# Mutating a helical minibinder against a Bacillota pseudouridine synthase

The surface this binder covers on a pseudouridine synthase from Bacillota is a patchwork of helices and loops, where tyrosines and small nonpolar side chains lie among charged ones. The binder, 72 residues long, lays two helices across it.

Target sequence: MRINKFIASCGIASRRKAEEMIQEGRVRINDSVVSDLSTKVSEIDIVKIDGKIISKVEEKYYYMLNKPIGYVSTAKDQFGRPSVVDFFDKKQRIYPVGRLDYDSRGLLLMTNDGDLTYALTHPKYHIEKIYEVIVSSTLSNSEIEKFKSGIDIGGYVTAKSRITFIGNTSYEVIIKEGKNRQIRKMFSALGKDVLDLKRVSIGKLKLMDLKEGTYRKLINEEVEYLKKICELKGE

Starting binder: QNYTLEELEAMFEVAMDRFRAADREEYPLLQQGYDPDSPEQQAAFAALLEALHDLEEVYGDIGQKFIELARQ

This is the structural model for those sequences.
């Protein structure tokens, strides 16, 4: 196996970055500096980058969080807003798959599996997401039909979606897209304010009775479901 | 934003490269044990989260563009 491919296969760097490291003289095989990108690595070779042995794939964790309102999906908010990553052990390097707005609640996938994260965010998979929404007043039948068929929300018309009355100004909304604040903009275009927005499902993965502000590990069936729907290979 | 689908796809590849680089390049630092007081390890994780946020922004825009094109 070529050294740049070996480094990439260890989950340490992209092929491009691995080539950069080799050219910078940072890579050693059996304590000898490697400068040739065509150099091959055997199973018994000891590879080091900056003096550290490389070989280990990170242990993977998969969680479902019932996100409360008031948490951001990034770490860069230094203005006093807590992040969803704060629910988890920092040693596990857990980050969100997708996002929910600061003022939204519900199902958020959390993991350290970068390949799953990439695959689930790839736009070609069109995974259905289900929300429970409380609005400022009930929709008329004509407003429901506009919601279903597509609404101009300031620069584009939304896809066909599903909406079902569940009582007391509450609706179940099913969409396949996730442009920032889209559901809020759709209701706003109908003159309705969103008072509460909660994601309850990503595909067949359901929040169920998980308490708000808590998380649980996904079971193996749930992990395999997520990998299957985004066509991940090889586990 | 009025990016074309081609521009969005290029932006997605850039964001993906940044995310994968942050996810995979910083892993050797974590093998020494995560130190929450290490400015380097904190900065590495913050860069990962920023790259992931950027990826999610471009993903949303691509999804919207595909829907717009499918309606034609």
């Amino acid at each position: 196996m070529r050294i740049n491919k070996f480094i990439a296969s260890c989950g340490i760097a992209s092929r491009r970055k691995a080539e950069e490291m080799i050219q910078e003289g940072r890579v050693r095989i059996n304590d000898s500096v490697v400068s040739d990108l065509s150099t091959k690595v055997s199973e018994i070779d000891i590879v080091k980058i900056d003096g550290k042995i490389i070989s280990k794939v990170e242990e993977k964790y998969y969680y479902m969080l019932n996100k409360p309102i008031g948490y951001v999906s990034t770490a860069k908010d230094q203005f006093g807003r807590p992040s969803v990553v704060d629910f988890f052990d920092k040693k596990q390097r857990i980050y969100p798959v997708g996002r929910l707005d600061y003022d939204s609640r519900g199902l958020l996938l959390m993991t350290n599996d970068g390949d799953l994260t990439y695959a689930l965010t790839h736009p070609k998979y069109h995974i259905e997401k289900i929300y429970e929404v409380i609005v400022s007043s009930t929709l008329s039948n004509s407003e429901i039909e506009k919601f279903k068929s597509g609404i101009d929300i300031g620069g584009y018309v939304t896809a066909k979606s599903r909406i079902t009355f569940i009582g007391n100004t509450s609706y179940e909304v099913i969409i396949k897209e996730g442009k920032n604040r889209q559901i809020r903009k759709m209701f706003s275009a109908l003159g309705k304010d969103v008072l509460d927005l909660k994601r309850v499902s990503i595909g067949k993965l359901k929040l169920m009775d998980l308490k708000e502000g808590t998380y649980r590990k996904l079971i193996n069936e749930e992990v395999e479901y997520l990998k299957k729907i985004c066509e991940l290979k090889g586990e | 934003q009025n990016y074309t689908l081609e521009e969005l796809e290029a932006m997605f590849e850039v964001a993906m490269d940044r995310f994968r680089a942050a996810d995979r390049e910083e892993y050797p630092l974590l093998q020494q044990g995560y130190d929450p007081d290490s400015p380097e390890q904190q900065a590495a994780f913050a860069a990962l989260l920023e790259a992931l946020h950027d990826l999610e922004e471009v993903y949303g825009d691509i999804g919207q563009k595909f829907i717009e094109l499918a309606r034609q």

Nothing here is measured in the lab: the structures are predicted, and each effect is judged from the computed interface. Each mutant is compared with the template, meaning the best design so far.

## D17Q and Q31E

Introduce D17Q and Q31E into helix 1 and what you get is no real shift in predicted binding. D17 has no consistent partner and Q31 only grazes target K56, so there is probably little to lose, though the mutant's placement is uncertain. Neither mutation is kept.

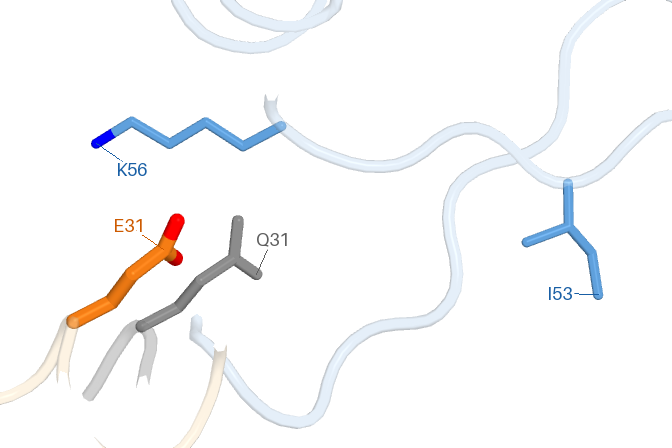
Q31E near target I53 and K56, with the old side chain gray, the new one orange and target residues blue. Only one of the repeated predictions is pictured each time, with dashes for its possible hydrogen bonds; the discussion ignores those that don't recur across predictions.

## D23L

Basically, D23L pushes predicted binding downward. From helix 1, D23 makes a salt bridge with target R93 and a hydrogen bond to target Y95. Leucine can make neither, a likely reason for the loss, although the mutant cannot be placed reliably.

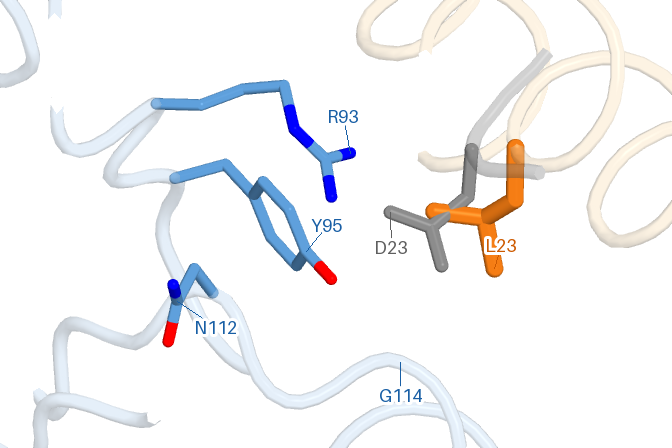
D23L beside target R93, Y95, N112 and G114.

## L55Q and E56K

The combined L55Q and E56K change seems to hurt in the prediction. On helix 2, L55 only brushes target T121, while E56 hydrogen-bonds to the backbone of target G98. Lysine cannot accept such a bond, but with paired mutations and an uncertain pose, neither can take the blame alone.

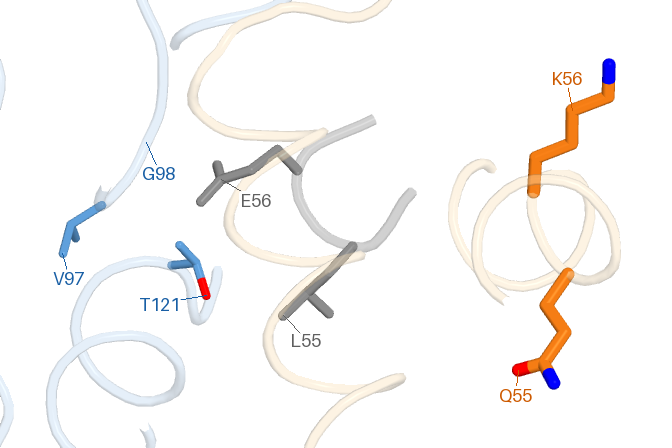
L55Q and E56K laid onto the template's pose, near target V97, G98 and T121.

## L52F

Introduce L52F and you get a decline in predicted binding. L52, on helix 2, nestles against target Y95 and P96. The mutant has no dependable pose, but a rigid ring may be too bulky for a spot that suits leucine.

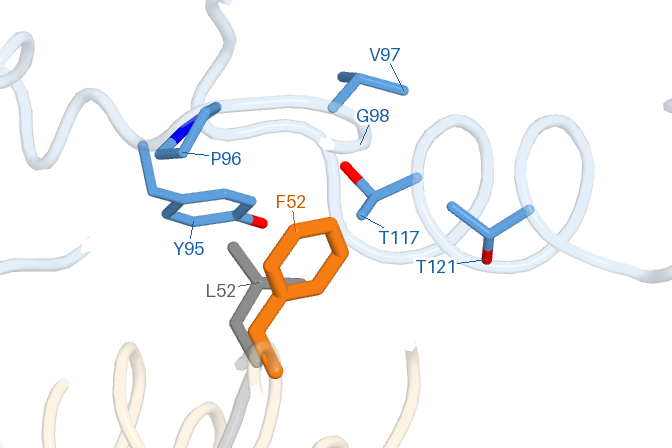
L52F among target Y95, P96, T117 and T121.

## L48E

Basically, L48E moves predicted binding nowhere. This helix 2 leucine rests on target Y95, and glutamate keeps that contact while adding a salt bridge to target R93. The binder shifts, however, and its F45 and L49 leave target V85, perhaps cancelling the gain. The template stands.

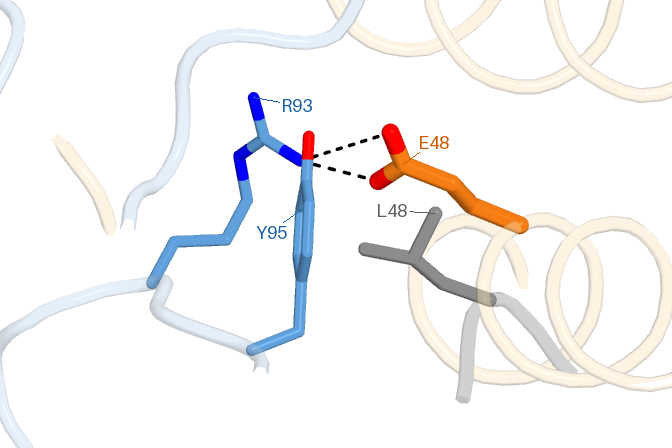
L48E beside target R93 and Y95.

## E56D

The E56D change seems to do nothing to modelled binding. The shorter acid gives up the backbone hydrogen bond to target G98 and forms a salt bridge with target R99. It looks like an even trade, and E56 stays.

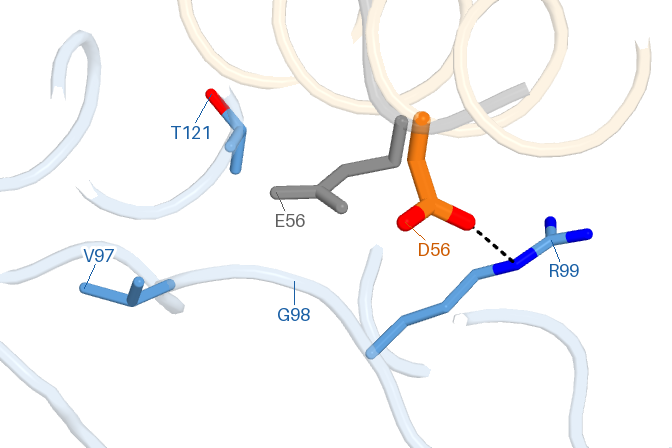
E56D near target V97, G98, R99 and T121.

## R20K

Put R20K into helix 1 and what you get is weaker predicted binding. R20 pairs with target D115 and leans on target Y118. Lysine keeps the charge, so arginine's broad, flat end may be what is missed, though the new contacts are unresolved.

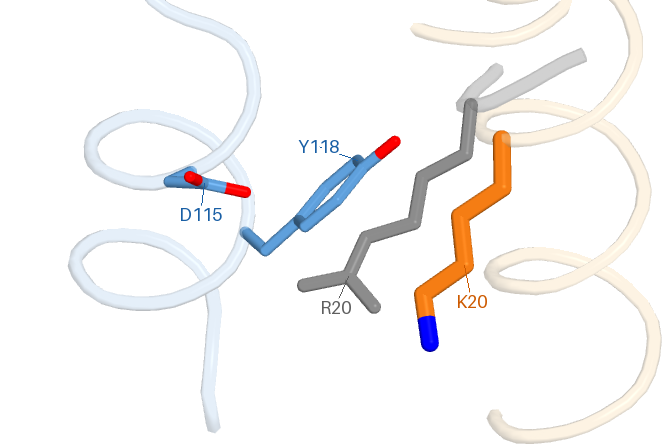
R20K beside target D115 and Y118.

## D23Y

Basically, D23Y sends predicted binding downward. Like leucine, tyrosine lacks the charge that pairs D23 with target R93, and again no clear pose emerges. Both results suggest that this position needs its acid.

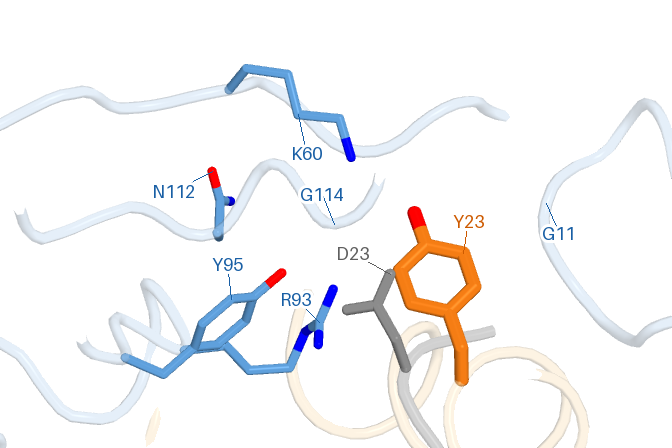
D23Y laid onto the template's pose, near target R93, Y95, N112 and G114.

## F45Y

The F45Y change seems to hurt computed binding. F45, on helix 2, lies against target V85, R93 and Y95. An added hydroxyl could crowd that spot or be buried without a partner, but the mutant's placement is too doubtful to tell.

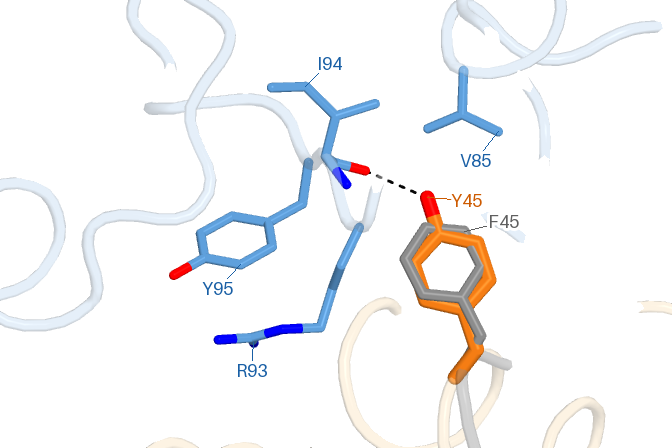
F45Y among target V85, R93, I94 and Y95.

## Y59L

Introduce Y59L and what you get is a large improvement in predicted binding. On helix 2, leucine touches the same target residues as tyrosine did: T121, H122 and P123. Elsewhere on that helix, L52 gains target T117, F66 reaches target K124, and R71 hydrogen-bonds to the backbone of target S149, while helix 1 loses some packing. The smaller side chain plausibly lets helix 2 settle better along its length. This mutant becomes the template.

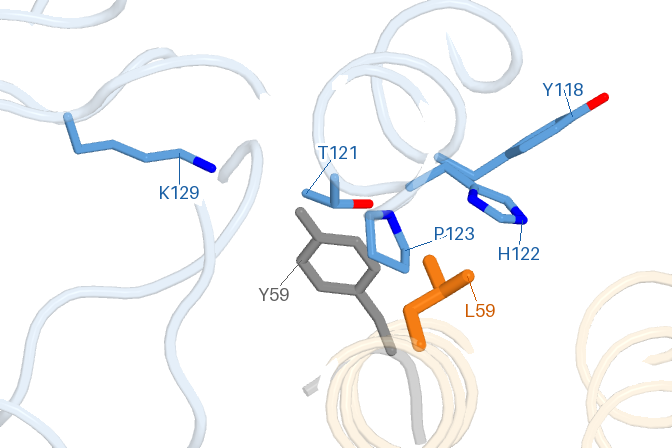
Y59L against target Y118, T121, H122 and P123.

## E50D and E56P

Basically, E50D with E56P pushes predicted binding sharply downward. On helix 2, the previously unengaged position 50 gains a salt bridge to target K76. Proline still touches target R99, but the salt bridge to it and the hydrogen bond to target G98 are gone, and the binder shifts. Proline may also distort the helix, although the pair does not isolate its effect.

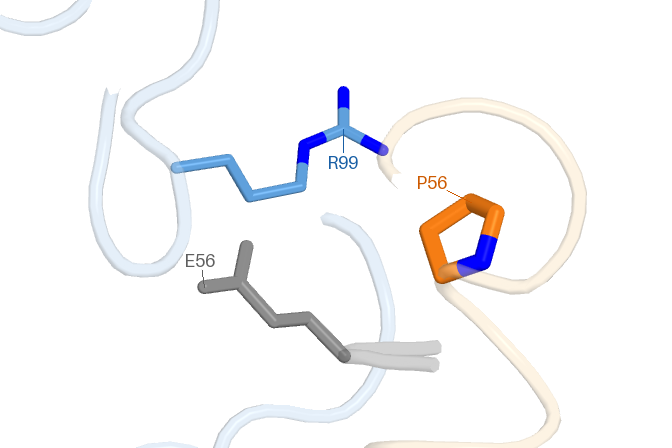
E56P near target R99, with the old binder laid onto the new pose.

## R20F

The R20F change seems to leave predicted binding where it is. In this template R20 hydrogen-bonds to target Y118, whereas phenylalanine lies across target G114, D115 and Y118. Taken with R20K, this hints that a flat group matters more than charge here, though the two templates differ. R20 stays.

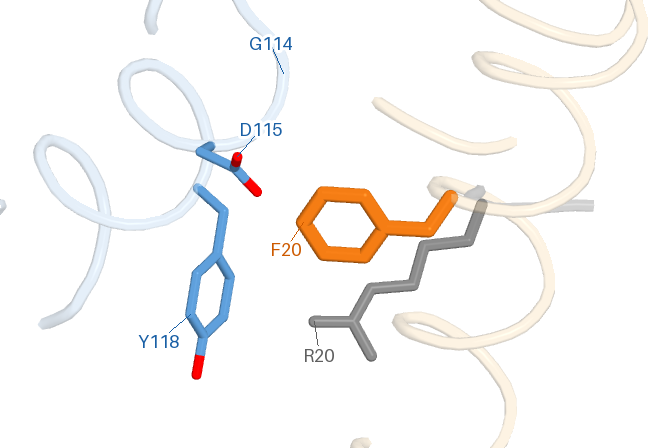
R20F beside target G114, D115 and Y118.

## F19L and E57I

Introduce F19L and E57I together and you get a steep decline in predicted binding. F19 on helix 1 sits against target Y95 and G114, and E57 on helix 2 pairs with target R99. Losing the ring, the charge or both could be responsible, and the mutant offers no trustworthy pose to inspect.

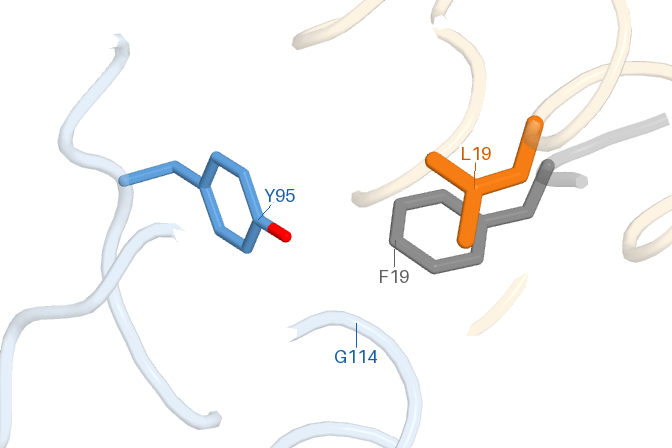
F19L beside target Y95 and G114.

## P28A

Basically, P28A pushes predicted binding upward. Proline only skims target S55 and alanine only skims target I53, so direct contact explains little. Alanine restores a backbone amide hydrogen and may make helix 1 more regular. Along that helix, F19 gains target Y118 and D23 gains a backbone hydrogen bond with target R93, though binder Y34 leaves target K90 and K91. P28A joins Y59L in the template.

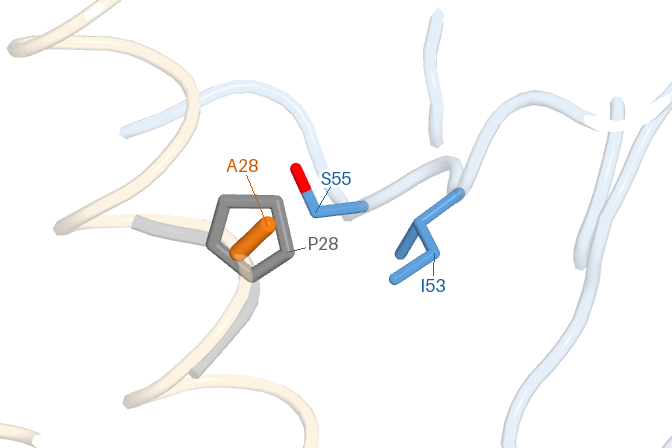
P28A near target I53 and S55.

## L49E

The L49E change seems to hurt badly in the prediction. L49, on helix 2, covers target A75 and V85, while glutamate finds no lasting partner. The binder moves, and its F19 loses target Y95. A charge is probably too costly to bury against this nonpolar patch.

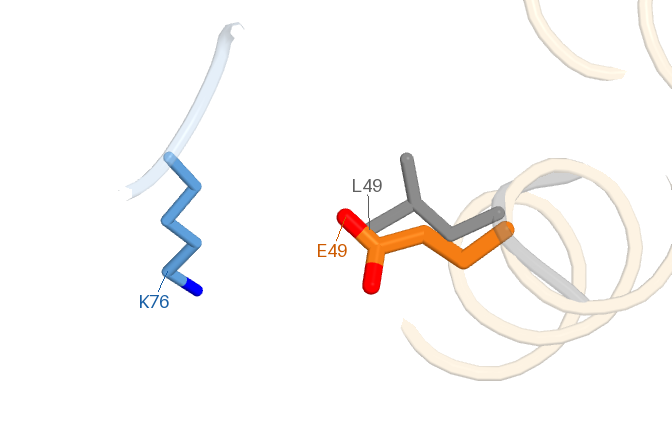
L49E near target K76, with the old binder laid onto the new pose.

## F12N and M16K

Introduce F12N and M16K into helix 1 and what you get is an improvement in predicted binding. F12 rests on target H122, whereas asparagine touches target Y118 and hydrogen-bonds to it. Lysine lies against that tyrosine as methionine did, presumably using its long carbon chain. Binder L59 also gains target Y118, while binder F19 and R20 let go of it. Neither mutation can be credited alone, and both are carried forward.

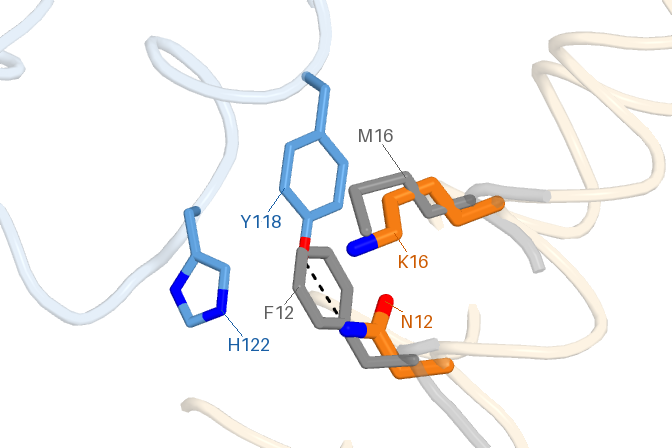
F12N and M16K beside target Y118 and H122.

## Y59L, P28A, F12N and M16K together

The best design overall carries these four mutations, and its confidently modelled interface ranks far above that of the starting binder.

Final binder: QNYTLEELEAMNEVAKDRFRAADREEYALLQQGYDPDSPEQQAAFAALLEALHDLEEVLGDIGQKFIELARQ

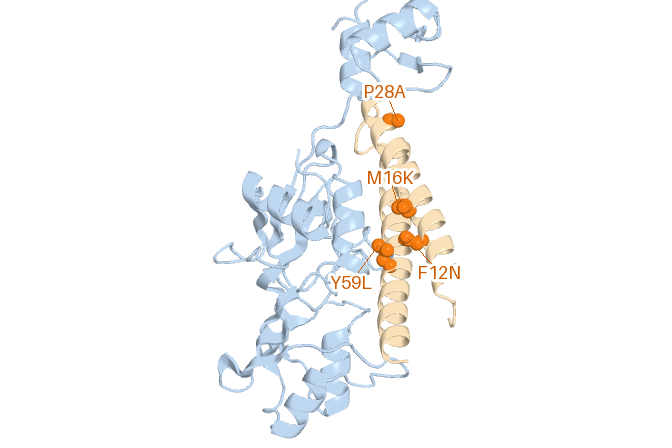
The whole final complex, with the target pale blue, the binder pale orange and the side chains changed by F12N, M16K, P28A and Y59L as orange spheres.

## What this target wants

The predictions favor a nonpolar core, with binder F19, L48 and L52 around target Y95, and binder F45 and L49 over target V85. Avoid a ring at binder position 52, a hydroxyl at 45 and especially an acid at 49. Position 48 tolerates glutamate, perhaps because target R93 is within reach.

Around that core, they favor acids facing the target's arginines: binder D23 at target R93, and binder E56 and E57 at target R99. Leucine and tyrosine are poor substitutes at binder position 23. Aspartate serves at 56, while lysine or proline there, like F19L and E57I, appears only in losing pairs and remains suspect. Binder position 20 accepts arginine or phenylalanine but fares worse with lysine.

At target T121, H122 and P123, the predictions strongly favor leucine over tyrosine at binder position 59. They also favor binder N12 and K16 together against target Y118, and helix-friendly alanine over proline at binder position 28, even though that side chain hardly meets the target.